# Designing a minibinder against a Paenibacillus 5-formyltetrahydrofolate cyclo-ligase

The target was 5-formyltetrahydrofolate cyclo-ligase from Paenibacillus, an enzyme of folate metabolism.

Target sequence: MDKNERNCFMTDISRIKASIRAQQRQLRNARAKDAHAVDSSMACQHAIQAWEELRGRSGGGRLTLFSYIPYGSEISTLELIHHGWSKGDLVLAPKVLQEAHTLELREIRSPSDLVPGAWGILEPAEHCPLWPRKQWGEVSWVVVPGLAFDQSGGRLGYGGGYYDRFANVVGQARSEQTDKPCYVALAFPEQLIAHVPMESTDLRLDFIFTSDGSISTTR

Starting binder, 93 residues: ETILEELEIKVFLYYQQAQWYLEDDDDDDIPVKLEKYKLTQDSDDKYTGTLTLKNGNGKTVTVIITYDNGKWSYTLTVSDDDDDDEVFTYPIQ

Co-folded model of the target and the binder:
């Protein structure tokens, strides 16, 4: 395949991704607000069940949850976050560092630790303890946001690559893979599509939780 | 957990919903500012939480959550230059 054909293919993938993102943003924004709340709660309940099963397998102790803070029409992770607090788990939330094109993670212990950033997205206050990059691989779960997902663990994010880069940093920093984070997502059923276009650098999910239940993406 | 702690969690849960009402504008990159956040004990058996968000186009959303003698209720008010106020009451689940 010559360079021109390869370039056309890459352009086609980017165009397809952009089209899916636009469609999924529109579908999500059109959801009825009461259905959004119910379906978010049901997805969180399925995630909580899996989280507690993990706790049981891990000796019953404290776990570490890294979760985005939902914005606007995103499926809500807030019940899962609250559950982690109620169990004494370590809960981490991100701040986007746009200039460095990376994330900064800090422990949040209550809603009062969250403040609006310039765009209204809640982020950890500066007094919250920093979770250092060298410990990113120590998190139990990473709850990853996205616009579309598939049954094989494919994920289409918002286009910034922040979580894909997080996963790459974790993968490069580790010499073994015996205790890597579990990458999970919550999704509305309509966000599950037949096939998400994936590139080699794109993060793959281990579990997806919807109002209908849980999907394990590895057999 | 105290009633005030429960109020704090409920206001946190409704923060996202308030953002969503502000996203109904044509531009989802509009800055959003926290205008008001207040939790009060109004009497021995009454507590009120207030959250107001405003976007760069002047649209506001105010959430008021009230605990009164064992009952939770809330209202969500959306205000815009061109529209009358909209008031929604959701049962707390």
């Amino acid at each position: 395949m010559d360079k021109n054909e390869r370039n056309c293919f890459m352009t086609d993938i980017s165009r397809i991704k952009a089209s899916i993102r636009a469609q999924q943003r529109q579908l999500r924004n059109a959801r009825a607000k009461d259905a959004h709340a119910v379906d978010s709660s049901m997805a969180c309940q399925h995630a909580i069940q899996a989280w507690e099963e993990l706790r049981g397998r891990s000796g019953g102790g404290r776990l570490t949850l890294f979760s985005y803070i939902p914005y606007g029409s995103e499926i809500s992770t807030l019940e899962l976050i609250h559950h982690g607090w109620s169990k004494g788990d370590l809960v981490l939330a991100p701040k986007v560092l746009q200039e460095a094109h990376t994330l900064e993670l800090r422990e949040i212990r209550s809603p009062s630790d969250l403040v609006p950033g310039a765009w209204g997205i809640l982020e950890p206050a500066e007094h919250c303890p920093l979770w250092p990059r060298k410990q990113w691989g120590e998190v139990s779960w990473v709850v990853v946001p996205g616009l579309a997902f598939d049954q094989s663990g494919g994920r289409l994010g918002y286009g910034g690559g922040y979580y894909d880069r997080f996963a790459n940093v974790v993968g490069q920093a580790r010499s073994e893979q015996t205790d890597k984070p579990c990458y999970v997502a919550l999704a509305f059923p309509e966000q599950l599509i037949a096939h998400v276009p994936m590139e080699s650098t794109d993060l793959r999910l281990d579990f997806i939780f919807t109002s209908d239940g849980s999907i394990s993406t590895t057999r | 957990e105290t009633i005030l702690e429960e109020l704090e969690i409920k206001v946190f849960l409704y923060y996202q919903q308030a953002q969503w009402y502000l996203e109904d504008d044509d531009d989802d990159d509009i800055p959003v500012k926290l205008e008001k956040y207040k939790l009060t004990q109004d009497s021995d058996d009454k507590y009120t939480g207030t959250l107001t968000l405003k976007n760069g186009n002047g649209k506001t959303v105010t959430v008021i959550i009230t605990y009164d003698n064992g009952k939770w209720s809330y209202t969500l008010t959306v205000s815009d230059d061109d529209d009358d106020d909209e008031v929604f009451t959701y049962p707390i689940q």

The site combined a hydrophobic patch around target Leu78, Trp85, Pro111 and Leu114, loops at Pro70 to Ser76 and around Gly120, and a more polar stretch from Asn29 to His36. The binder met it with its first helix, the following loop and its first strand. Every structure and binding effect below was computed, and none was measured. Each variant was built on and compared with the template, meaning the best design up to that point.

## 1. Isoleucine 9 to phenylalanine

Binder Ile9, in the first helix, rested against target His82, Trp85 and Pro111. For the binder in complex with the target, phenylalanine here was predicted to be an affinity-enhancing change, and it entered the template.

Phe9 kept only His82 as a steady partner, so the gain did not come from touching more residues. A flat aromatic ring may simply have fitted against the histidine better than a branched side chain did.

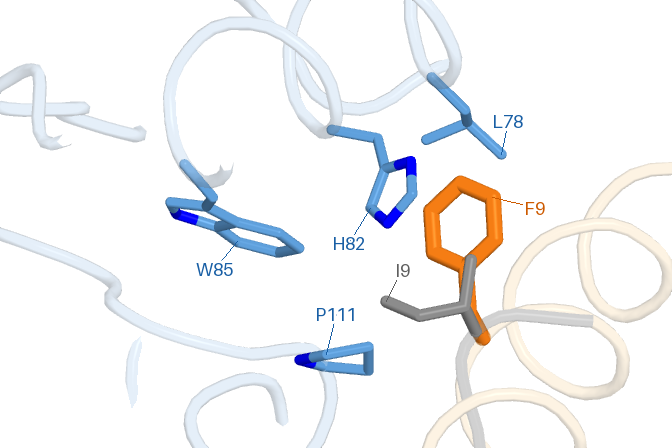
Isoleucine 9 to phenylalanine, with the old side chain in gray, the new one in orange, and target Leu78, His82, Trp85 and Pro111 in blue. These views use one predicted model apiece and draw its polar contacts as dashes; the text counts only contacts that most of the models share.

## 2. Tyrosine 15 to lysine, glutamine 19 to leucine, tyrosine 21 to phenylalanine

All three positions lay in the binder's helix. Tyr15 hydrogen-bonded to the backbone of target Gly120 and leaned on Leu122. Gln19 bonded to the Gly72 and Gly120 backbones and touched Tyr71, while Tyr21 lay against Lys33. The variant behaved as a severely compromised binder in the prediction and was dropped.

No reliable bound arrangement emerged. Leucine cannot make glutamine's side-chain hydrogen bonds, and lysine is a poor substitute for a phenol ring, so both were plausible culprits, although neither was tested alone.

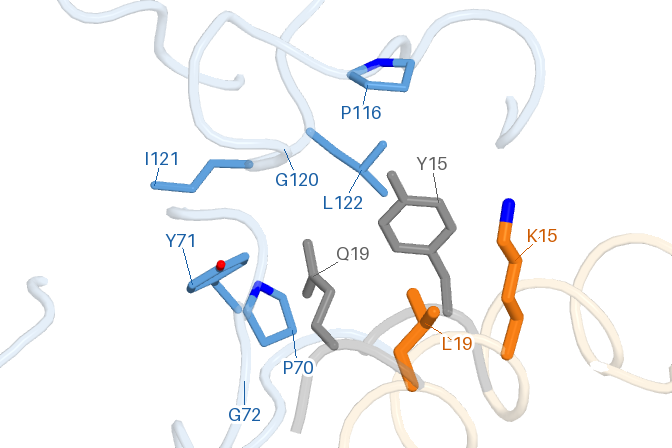
Glutamine 19 to leucine and tyrosine 15 to lysine, near target Tyr71, Gly72, Gly120 and Leu122.

## 3. Isoleucine 30 to lysine

Binder Ile30, in the loop after the helix, only grazed target Trp119. The predicted binding verdict for lysine was steady, and the template stayed as it was.

Lys30 found no lasting partner, and the hydrogen bonds from binder Tyr15 and Val32 to target Gly120 disappeared without evident cost. Position 30 was probably exposed enough to accept a charge.

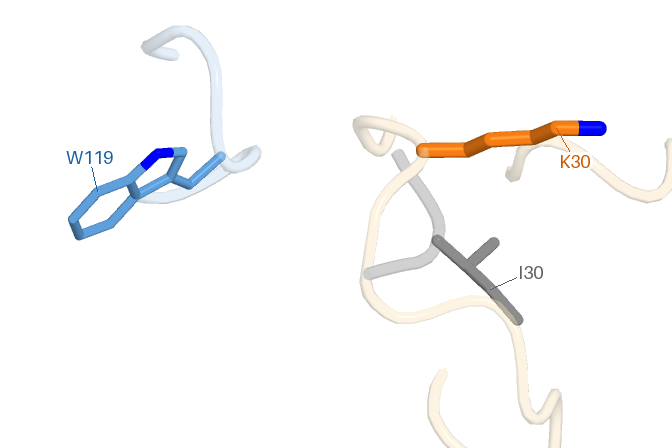
Isoleucine 30 to lysine, beside target Trp119.

## 4. Tryptophan 20 to arginine, proline 31 to methionine

Binder Trp20 spread from the helix across target Asn29, Arg31, Lys33, His36, Gly72 and Ser73, while loop residue Pro31 sat against Trp119. In the modelled complex, the pair was an affinity-neutral change and was not kept.

Arg20 still lay along Lys33, His36, Gly72 and Ser73, and it hydrogen-bonded to the backbones of Arg28, Asn29 and Arg31. Met31 retained the Trp119 contact. Both replacements seemed able to cover the old surfaces, suggesting that position 20 did not strictly need an aromatic ring.

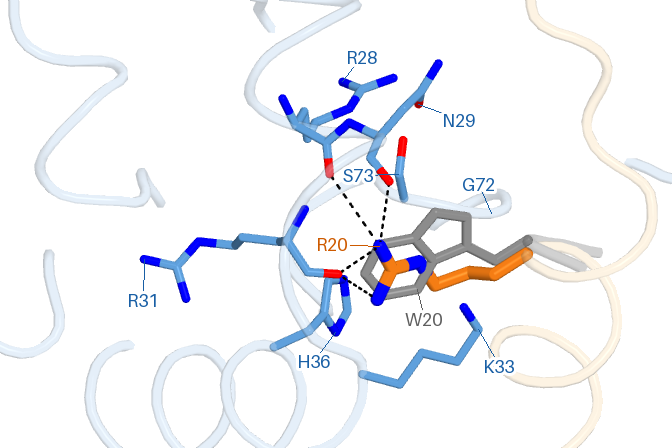
Tryptophan 20 to arginine, among target Arg28, Asn29, Arg31, Lys33, His36, Gly72 and Ser73.

## 5. Glutamate 8 to proline, tyrosine 15 to serine

In the binder's helix, Glu8 touched target Pro111, and Tyr15 engaged Gly120 and Leu122. This variant was predicted to be a much poorer binder and was discarded.

It could not be placed on the target with confidence. Proline lacks the backbone NH that a helix needs, and serine is too short to reach as tyrosine does. Either could have been responsible, though both variants that removed Tyr15 had now fared badly.

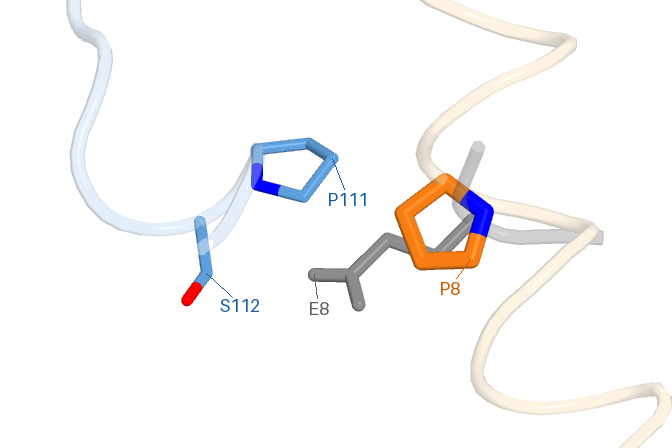
Glutamate 8 to proline, next to target Pro111 and Ser112.

## 6. Glutamine 16 to leucine, glutamate 23 to threonine

Binder Gln16 reached from the helix to target Pro70, Tyr71 and Gly72, hydrogen-bonding to the Gly72 and Glu74 backbones and to Ser76. Glu23, just past the helix, bonded to the side chain and backbone of Ser73. The computed verdict was sharply worsened binding, so the template was retained.

The binder had no dependable position on the target. Leucine at 16 would leave the loop's polar groups without their amide partner, a likely explanation, although the threonine's share was not separated out.

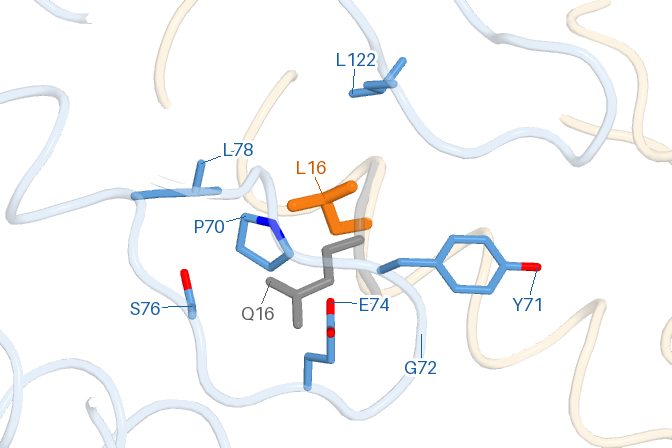
Glutamine 16 to leucine, facing target Pro70, Tyr71, Gly72, Glu74 and Ser76.

## 7. Phenylalanine 12 to leucine, glutamate 23 to histidine

Binder Phe12 filled the hydrophobic patch, contacting target Leu78, Trp85, Pro111, Leu114 and Leu122, while Glu23 bonded to Ser73. Together, the substitutions were predicted to be a strongly affinity-enhancing change, and this variant became the template.

Leu12 kept Leu78, Pro111 and Leu114, and His23 hydrogen-bonded to Asn29 instead of Ser73. Binder Trp20 gained a bond to the Asn29 backbone, while Gln16 lost touch with Tyr71. The smaller leucine may have let the helix settle more comfortably, or histidine may have suited its surroundings better; the credit could not be divided.

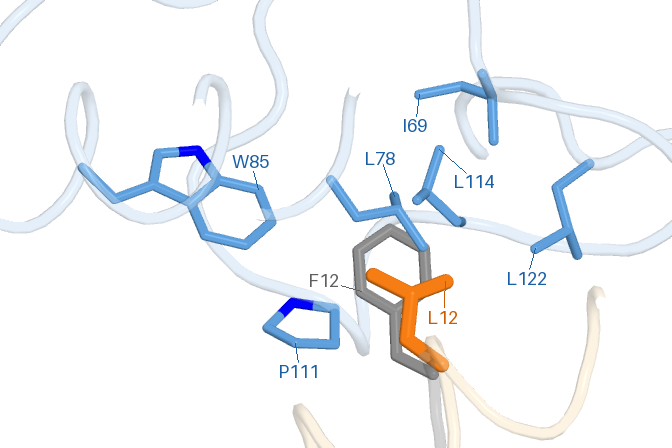
Phenylalanine 12 to leucine, surrounded by target Leu78, Trp85, Pro111, Leu114 and Leu122.

## 8. Glycine 56 to asparagine

Binder Gly56 lay in a loop with no persistent target contact. The asparagine variant behaved as a binder equivalent to the template in the prediction and was not adopted.

Asn56 also stayed clear of the target, although binder Gln16 regained its contact with Tyr71. Asparagine often tolerates the backbone angles that glycine adopts in turns, which may explain the indifference.

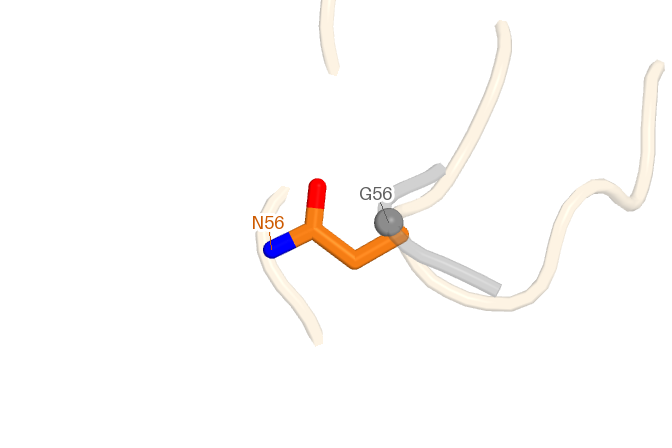
Glycine 56 to asparagine, with no target residue close enough to be drawn.

## 9. Valine 32 to lysine

Binder Val32, in the first strand, lightly brushed target Ala118, Trp119 and Gly120. The predicted binding verdict for lysine was much worsened, and the substitution was rejected.

Lys32 retained only a faint contact with Ala118, while binder Gln16 again touched Tyr71. Such small shifts hardly explained so large a loss. A long, charged side chain may have been awkward between the strand and the target loop, or may have disturbed the binder's own packing.

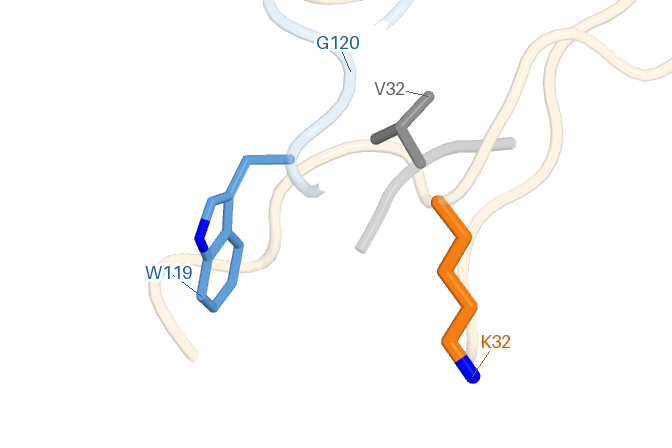
Valine 32 to lysine, near target Trp119 and Gly120.

## 10. Valine 32 to isoleucine

The same binder valine, with its light contacts to target Ala118, Trp119 and Gly120, was replaced by isoleucine. For the modelled complex this was an affinity-neutral change, so valine remained.

Ile32 reached Tyr71 and made a backbone-to-backbone hydrogen bond with Gly120, and binder Asp28 formed a salt bridge with target Arg25. These additions brought no clear benefit. Taken with the lysine result, this suggested that position 32 preferred a hydrophobic, beta-branched residue of the kind that suits strands.

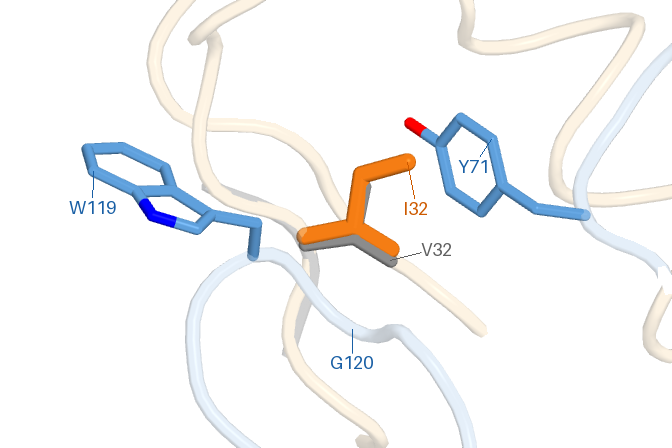
Valine 32 to isoleucine, with target Tyr71, Trp119 and Gly120.

## 11. Glutamine 17 to glutamate, tryptophan 20 to valine, histidine 23 to leucine

Binder Gln17, in the helix, only skimmed target Lys33. Trp20 covered Asn29, Arg31, Lys33, His36, Gly72 and Ser73, and both it and His23 hydrogen-bonded to Asn29. The variant behaved as an improved binder in the prediction, and all three substitutions were carried forward.

Glu17 hydrogen-bonded to His36 and lay against it and Ala37. Val20 touched Lys33 and His36, with a backbone hydrogen bond to Lys33, while Leu23 nestled against Asn29 and Ser73. Elsewhere, binder Gln16 shifted its packing from Gly72 to Ser76, Gln19 settled against Gly72 but lost its Gly120 bond, and Val32 gained a backbone bond with Trp119. Removing the bulky indole may have let glutamate reach His36, but no substitution was isolated.

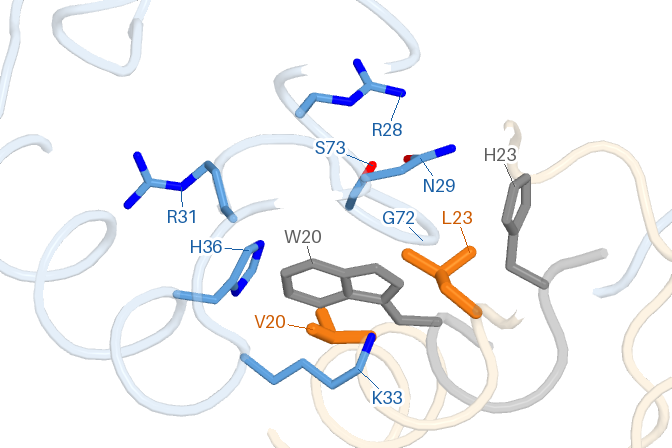
Tryptophan 20 to valine and histidine 23 to leucine, against target Asn29, Lys33, His36, Gly72 and Ser73.

## 12. Phenylalanine 88 to tyrosine, tyrosine 90 to lysine, glutamine 93 to asparagine

In the binder's last strand, Phe88 had no stable target contact and Tyr90 just reached target Asp34. Terminal Gln93 had no partner. Predicted binding held steady, and the template was unchanged.

Lys90 made only a glancing contact with Val38, and the other new residues stayed free. Binder Leu23 picked up Gly72, and the Ile30 backbone bonded to Tyr71. The binder's C-terminal end was probably too peripheral to matter much.

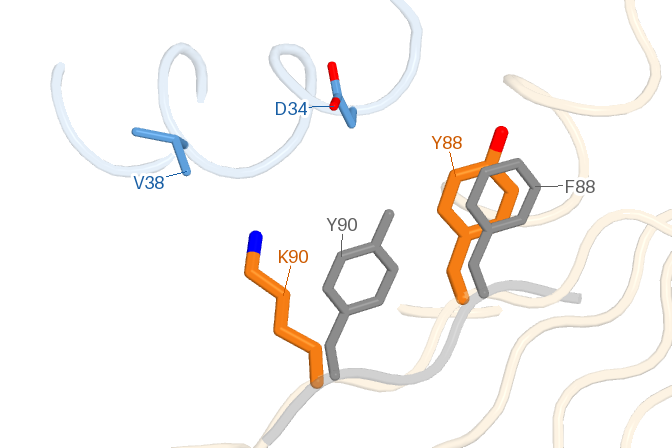
Tyrosine 90 to lysine and phenylalanine 88 to tyrosine, with target Asp34 and Val38.

## 13. Phenylalanine 88 to tyrosine

Binder Phe88, which sat away from the target, was now changed alone. The substitution was computed to be affinity-neutral and was not kept.

The added hydroxyl found no target partner, consistent with the previous variant. A salt bridge appeared between binder Asp29 and target Arg25, without a clear advantage.

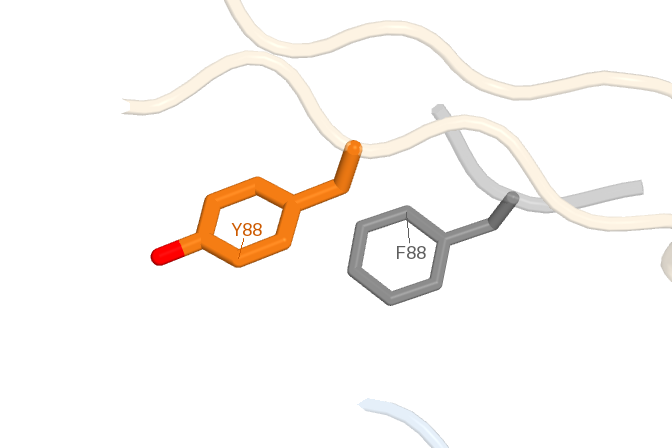
Phenylalanine 88 to tyrosine, with the old binder laid onto the new pose and no target residue near enough to be drawn.

## 14. Glutamate 35 to valine, threonine 52 to isoleucine

Binder Glu35 and Thr52 lay in the first and second strands, neither in regular contact with the target. The variant was predicted to bind much like the template, which stayed in place.

Neither new side chain engaged the target. Valine and isoleucine both suit strands, but any benefit to the fold did not show up in predicted binding.

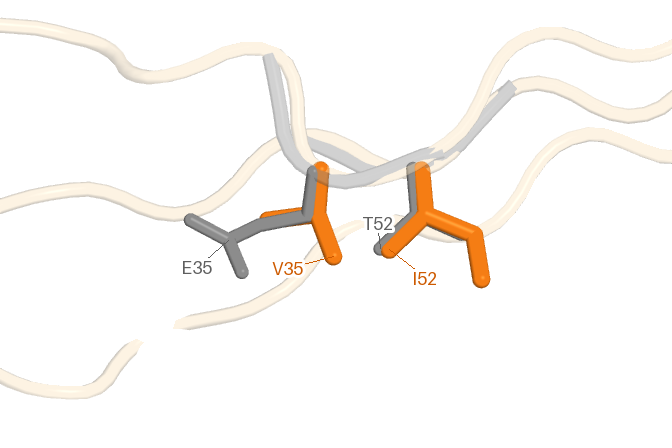
Glutamate 35 to valine and threonine 52 to isoleucine, with no target residue within drawing range.

## 15. Lysine 10 to tyrosine, aspartate 26 to asparagine

Binder Lys10, in the helix, had no lasting target contact, and loop residue Asp26 only brushed target Asn29. The predicted binding verdict was greatly worsened, and the pair was discarded.

No trustworthy complex was obtained. The old contacts did not explain this, since neither residue had contributed much directly.

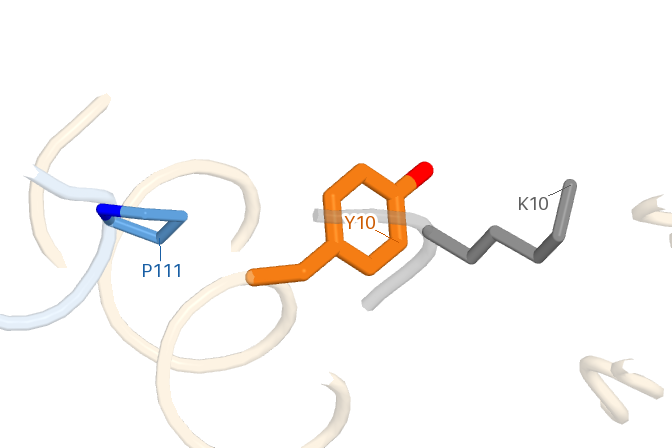
Lysine 10 to tyrosine, with the variant laid onto the earlier design's pose and target Pro111 shown.

## 16. Aspartate 26 to asparagine

Binder Asp26, with its slight contact to target Asn29, was next replaced on its own. In the modelled complex this was an affinity-neutral change and was not adopted.

Asn26 had no steady partner. The binder's Ile30 backbone gained a bond to Tyr71, while Val20 lost its bond to Lys33. The previous collapse therefore probably came from Tyr10, alone or in combination with Asn26, perhaps through an effect on how the helix sat within the binder.

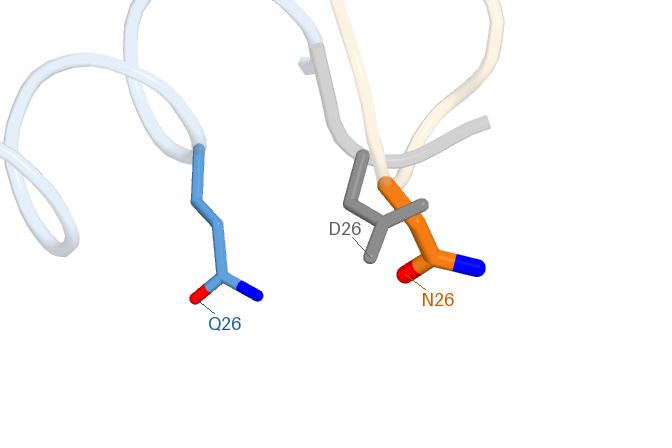
Aspartate 26 to asparagine, near target Gln26.

## The best design

Variant 11 was the best overall, with a confidently modelled interface and far better predicted binding than the start. It differed from the starting binder by Phe9, Leu12, Glu17, Val20 and Leu23.

Final sequence: ETILEELEFKVLLYYQEAQVYLLDDDDDDIPVKLEKYKLTQDSDDKYTGTLTLKNGNGKTVTVIITYDNGKWSYTLTVSDDDDDDEVFTYPIQ

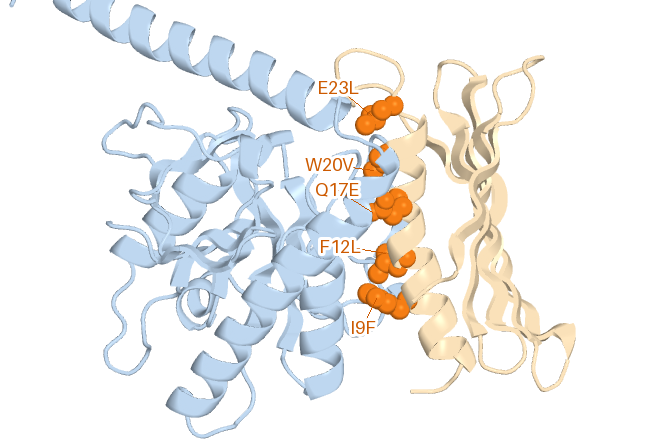
The whole final complex, with the target in pale blue, the binder in pale orange and the side chains that differ from the start as orange spheres.

## What this target wants from a binder

The predictions favored a helix with a hydrophobic end and a polar middle. At the hydrophobic end, binder Phe9 lay against target Leu78, Glu79 and His82, Leu12 met Leu78, Pro111 and Leu114, and Leu13 also touched Leu78. In the middle, Tyr15 bonded to the Gly120 backbone, Gln16 to Gly72, Glu74 and Ser76, and Gln19 to Gly72. These side chains appeared worth preserving, since every variant replacing one fared far worse, though always alongside other substitutions.

Farther along, the favored combination was glutamate at 17 facing target His36, compact valine at 20 against Lys33 and His36, and leucine at 23 against Asn29 and Ser73. Position 32 suited valine or isoleucine beside the target's Trp119 and Gly120.

The predictions argued against lysine at 32 and, less directly, tyrosine at 10 and proline within the helix. The substitutions tried at 26, 30, 35, 52, 56 and the C-terminal end made little difference. Overall, they favored well-fitted side chains and hydrogen bonds to the target's loop backbone over sheer bulk or added contacts.